# Shaping a minibinder against an archaeal SRPBCC protein

This site on an archaeal SRPBCC domain-containing protein mixes aromatic and aliphatic side chains with several carboxylates. A binder has to cover the greasy surface without stranding those charges away from water. All structures and outcomes here are computed, and none comes from experiment.

Target sequence: MESLKFEVKVVAPLGEVYEAWLDTDTIKKWFSPEAHIDPRLEGAYELFFDPKDHDHMSTKGCTITQFKPKELLGFSWKGPDQYAELMNEPTPSTQVKVDFREENGETRLSLEHTGWGEGEQWAEAREWHRSAWEDVLAQLKSFMSGK

Starting 68-residue minibinder: MRVFENLRFPPMYVHYKALRLIEENGLRYLSSDVVIRELYEDGRRTLYIRVRVGDDVYEYYEPDDDDD

The two are predicted to dock like this:
Amino acid sequence: MESLKFEVKVVAPLGEVYEAWLDTDTIKKWFSPEAHIDPRLEGAYELFFDPKDHDHMSTKGCTITQFKPKELLGFSWKGPDQYAELMNEPTPSTQVKVDFREENGETRLSLEHTGWGEGEQWAEAREWHRSAWEDVLAQLKSFMSGK
Amino acid sequence: MRVFENLRFPPMYVHYKALRLIEENGLRYLSSDVVIRELYEDGRRTLYIRVRVGDDVYEYYEPDDDDD
């Protein structure tokens, strides 16, 4: 299936927006209340959306797959249990890539989520993530610019 | 339509909870109309999720542990 693609303008400097995806003290304010991130190629990129449920509400085991400071962040992804056979087993099969570009002292961010298979279950998983990403990116915009 | 302006619950967590509500009631995600709101009264925020499939309505309420 086609990738999910998003483009948003964030009213904040590029360096701050880029670090909001990597700094665990910042990421907990807009994306994930707990995270384990090692900011290097093949470092951990694990998001725990509920600190009380690491096994079922997380991307535990995911890693950074593309890494260019202030330009590019790519990481593997895990979906909810309902889609785990498709997305998570035996290894994460989808990939998130975030591109950052400076625009007049602000940031243009592009997010692409790739690796969607075919069939009704894949279509459902993709639509769930589309809806979730819209809200995640809206929260990023609000957090970075609505201070 | 969904409004997430200044939502205090992490958005991915909220979407996981909505999906669990759907699954727990034997529903299909693509057939479900999902509404998510942050309710605020007397200094307390509450996550509200409503799932509708035809005439059937399922609701979930969760108070925010992290008050101001």

The binder's first helix lies against target F49, M57, P80 and W128, and the following loop reaches target E124 and E127. Each step changes the incumbent, the best binder so far.

## Step 1: Y16M/Y29H

Y16M/Y29H appears unfavorable to predicted binding. Methionine keeps the tyrosine's contacts with target F49, M57, P80 and W128, whereas histidine retains target E124 but loses E127 and W128. The smaller ring at 29 is the likelier cause, although the changes are not separated.

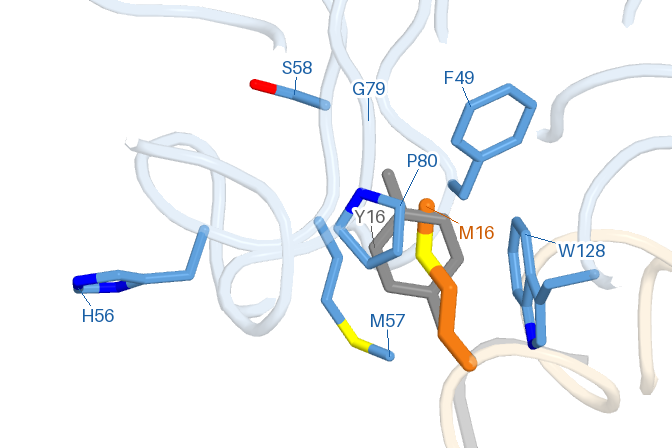
Y16M near target F49, M57, P80 and W128, with the old side chain gray, the new one orange and target residues blue. Throughout, dashed lines are the polar contacts of just the one model drawn; some don't hold up in repeat predictions, and the text doesn't count them.

## Step 2: P10N/R28S

The computed effect of P10N/R28S on binding is positive, and this becomes the incumbent. Just before the helix, asparagine trades proline's contact with target P33 for a hydrogen bond to the target F49 backbone. Serine gives up a salt bridge to target E120. The new bond may outweigh that loss, since exposed ion pairs are often worth little.

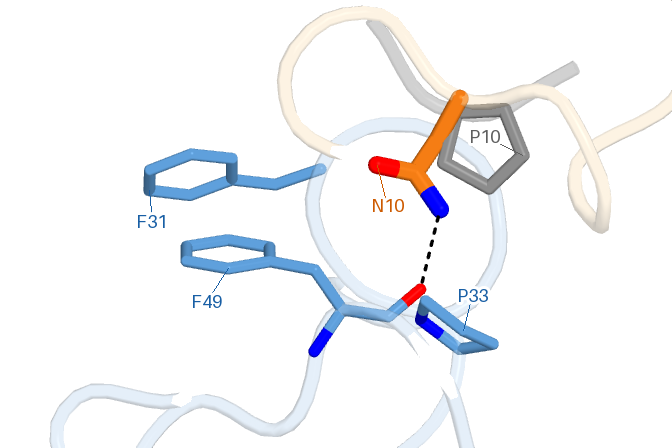
P10N beside target F31, P33 and F49.

## Step 3: Y13R/Y29N

The model estimates that Y13R/Y29N greatly diminishes binding. In the helix, arginine forms a salt bridge with target D50 but leaves M57. In the loop, asparagine only grazes the surface where tyrosine covered target E124, E127 and W128. An added ion pair apparently cannot replace that aromatic packing.

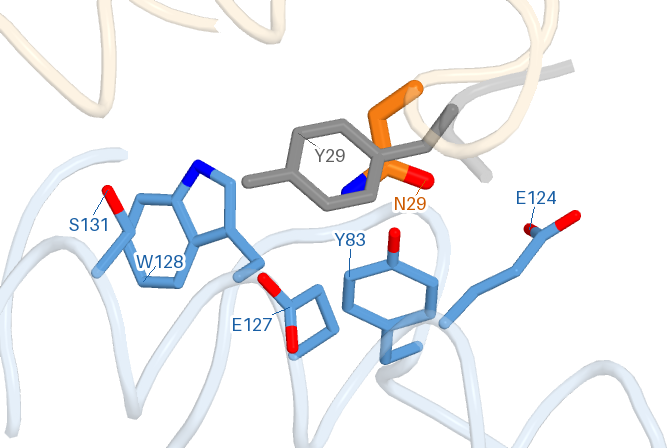
Y29N near target Y83, E124, E127 and W128.

## Step 4: F4Y/Y16R

With F4Y/Y16R in place, predicted binding is far weaker than the incumbent's. The binder cannot be placed reliably, so there are no new contacts to read. Plausibly, arginine's charge is unwelcome among target F49, M57, P80 and W128, where tyrosine sat.

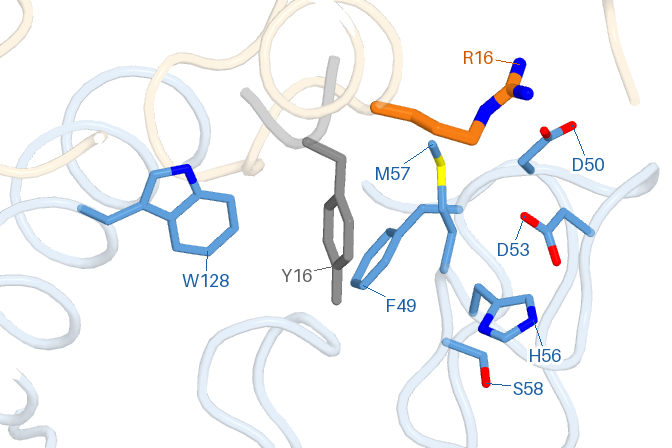
Y16R laid onto the incumbent's pose, near target F49, M57 and W128.

## Step 5: L7K/R8K

On trying L7K/R8K, modelled binding holds steady. Loop position 7 loses its packing against target K29 and W30, while position 8 no longer holds a like charge near target K52. Neither lysine finds a lasting partner. These effects are either small or cancel.

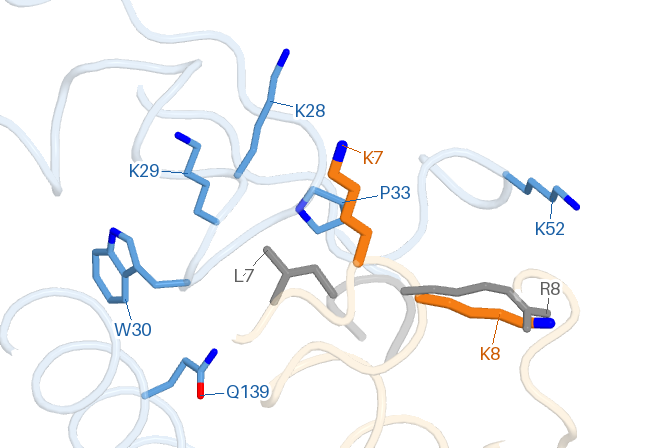
L7K/R8K with target K29, W30 and K52.

## Step 6: F4V/Y29W

The model suggests that F4V/Y29W hardly affects recognition. Tryptophan keeps the backbone hydrogen bond to target E124 and still covers E127 and W128, so another large aromatic seems acceptable here. Position 4 swaps a backbone hydrogen bond to target Q139 for contact with D135. The incumbent stays.

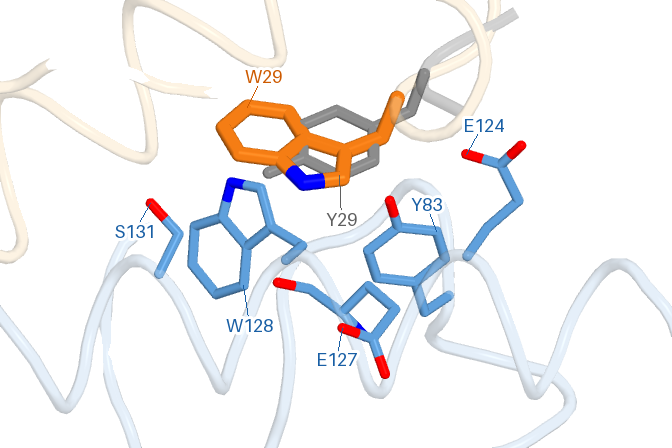
Y29W against target E124, E127, W128 and S131.

## Step 7: M12E/L19F

M12E/L19F seems unfavorable to binding in the prediction. Glutamate loses methionine's contacts with target W77, A132 and V136. Phenylalanine reaches only target Q82, where leucine also met P80, Y83 and W128. Either a carboxylate in a nonpolar pocket or an ill-fitting ring could be loosening the helix.

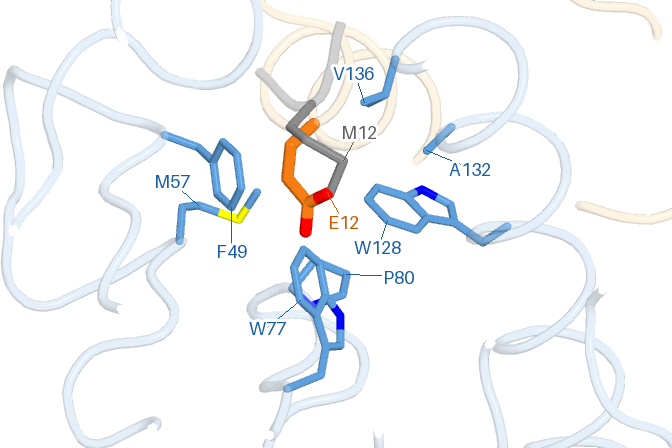
M12E among target F49, W77, W128 and V136.

## Step 8: H15I/Y16L

The predicted effect of H15I/Y16L is strongly negative. Isoleucine cannot make histidine's hydrogen bond to target D135, and the backbone bond to target W128 goes too. Leucine keeps the partners tyrosine had. That points toward position 15, though leucine may also fill its space less well.

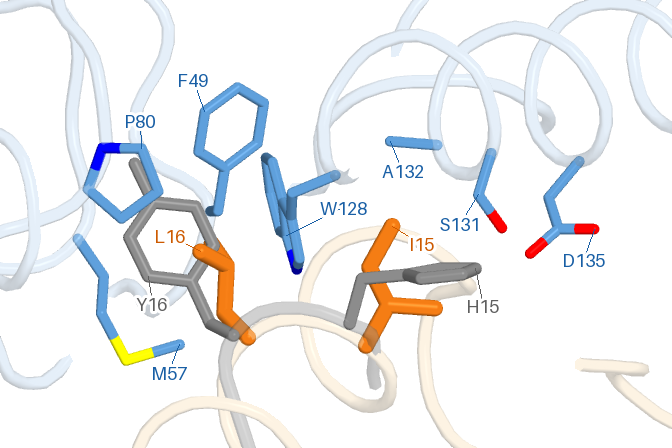
H15I/Y16L with target F49, M57, W128 and D135.

## Step 9: E23K/D55E

The model estimates that E23K/D55E boosts binding, and both changes carry forward. The helix glutamate only brushed target Q82; lysine rests against it and forms a salt bridge with target E124. Position 55 has no stable target contact before or after, so charge complementarity at 23 is the natural reading, even though binder R20 loses its bridge to target D53.

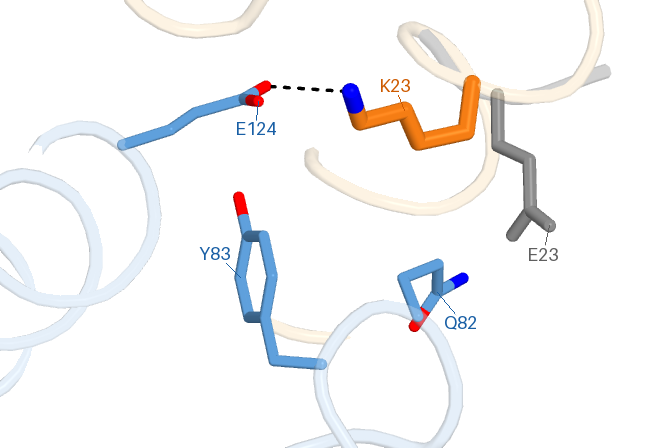
E23K beside target Q82, Y83 and E124.

## Step 10: K17Y/L30N

With K17Y/L30N, binding is expected to be much weaker than the new incumbent's. Position 17 lets go of target M57, and position 30 of target A123, E124 and E127. Both old side chains offer aliphatic carbon, which a rigid ring and a short amide apparently fail to replace.

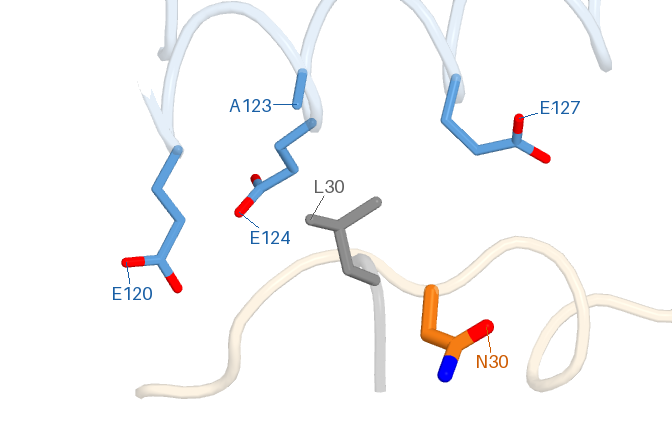
L30N near target A123, E124 and E127.

## Step 11: R2S/V3L

After R2S/V3L, computed binding stays level. The binder's N-terminus loses a backbone hydrogen bond to target D135 and its packing against A138 and S142, which suggests those contacts contribute little.

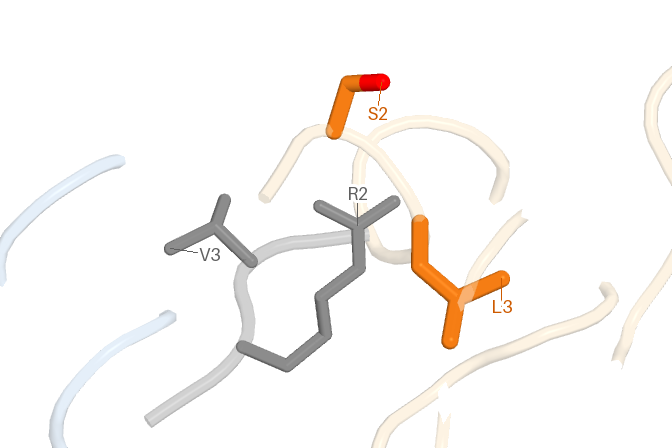
R2S/V3L with the old binder laid onto the new pose and no target residue close enough to draw.

## Step 12: L7V/M12K

The model suggests that L7V/M12K severely hinders recognition, and it finds no trustworthy placement. Leucine lay against target K28, K29, W30 and P33, and methionine among F49, W77, W128 and V136. Since position 7 tolerated lysine earlier, suspicion falls on burying a charge at 12, as in step 7.

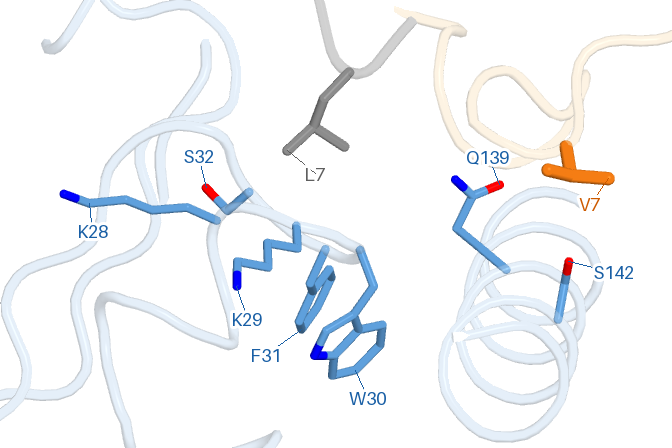
L7V laid onto the incumbent's pose, near target K28, K29 and W30.

## Step 13: V3I/R20A

V3I/R20A looks inconsequential for predicted binding. Position 3 shifts from target A138 and S142 to F143. The helix arginine only skimmed target M57 and Q82, so trimming it presumably sacrifices little.

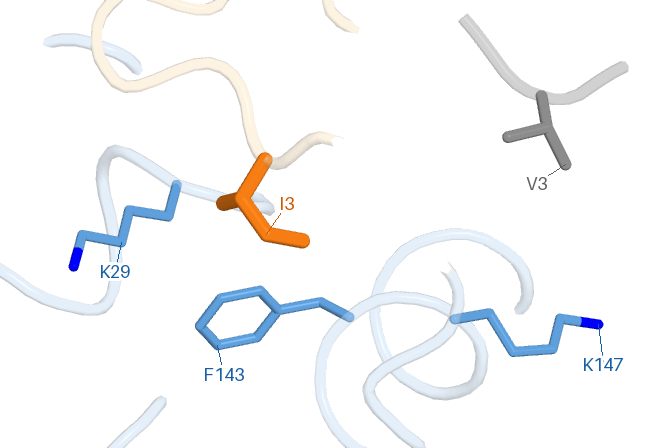
V3I near target K29, F143 and K147, with the old binder laid onto the new pose.

## Step 14: S28T/D65E

The modelled effect of S28T/D65E is sharply negative. Serine had only a glancing contact with target E124, and neither new residue engages the target. Nearby, binder Y29 loses hydrogen bonds to target E124 and S131, and binder L30 leaves target A123. Threonine's branching may distort the loop, but the contacts do not fully explain so large a drop.

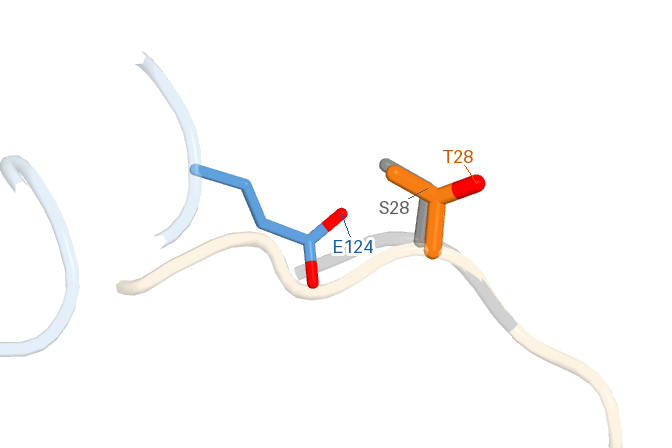
S28T beside target E124.

## Step 15: R2F/Y13F

By the model's estimate, R2F/Y13F diminishes binding. At 13, phenylalanine still meets target D50 and M57. Position 2 loses its backbone bond to target D135, a loss tolerated in step 11. Elsewhere, binder P11, H15 and Y29 shed contacts. The missing hydroxyl or the new terminal ring could be responsible; the contacts do not say which.

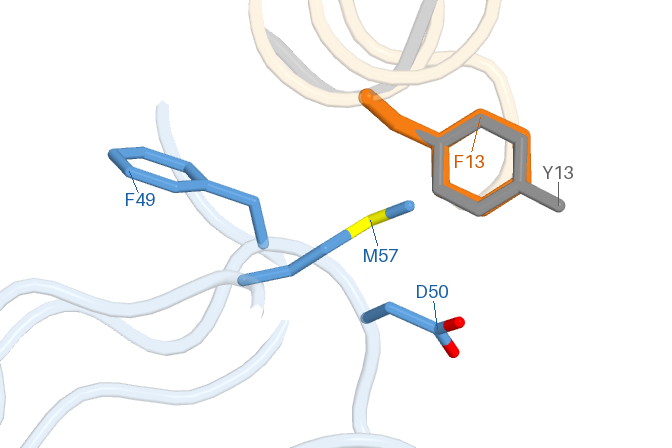
Y13F with target F49, D50 and M57.

## Step 16: R2S/V3F

With R2S/V3F in place, predicted binding about matches the incumbent's. Position 2 again releases target D135, and phenylalanine at 3 settles there instead of on target A138 and S142. The terminus seems able to rearrange cheaply.

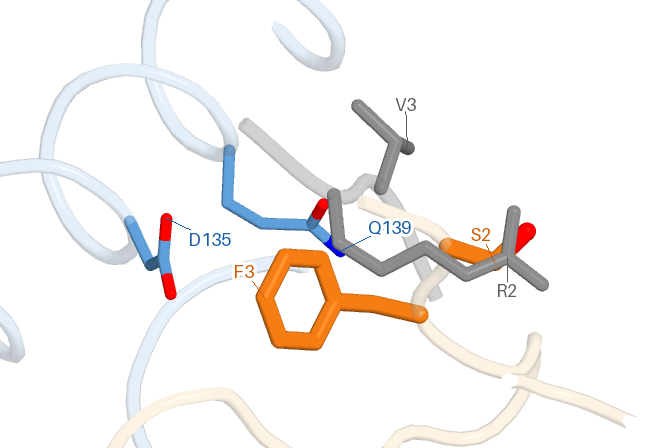
R2S/V3F near target D135 and Q139, with the old binder laid onto the new pose.

## What this target wants

The best design comes from step 9. It carries P10N/E23K/R28S/D55E and is predicted to bind better than the start, with a confidently modelled interface.

Final sequence: MRVFENLRFNPMYVHYKALRLIKENGLSYLSSDVVIRELYEDGRRTLYIRVRVGEDVYEYYEPDDDDD

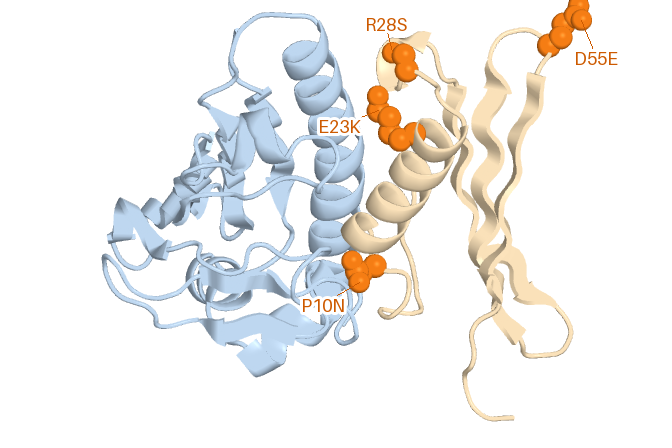
The final complex, with the target pale blue, the binder pale orange and side chains that differ from the start as orange spheres.

Because changes came in pairs, preferences at single positions are inferences. The predictions favor a binder helix that presents uncharged M12, Y16 and L19 to the surface around target F49, W77, P80 and W128, with binder Y13 and K17 covering target M57. Around that core they favor well-placed polar groups: an amide at 10 for the target F49 backbone, histidine at 15 for target D135, and a positive charge at 23 for target E124. In the following loop they favor serine over threonine at 28, a large aromatic at 29 and leucine at 30.

The binder's N-terminal segment and position 20 appear more forgiving. The predictions argue against charge at 12 or 16, removing the hydrogen-bonding ring at 15, and putting small polar side chains at 29 or 30.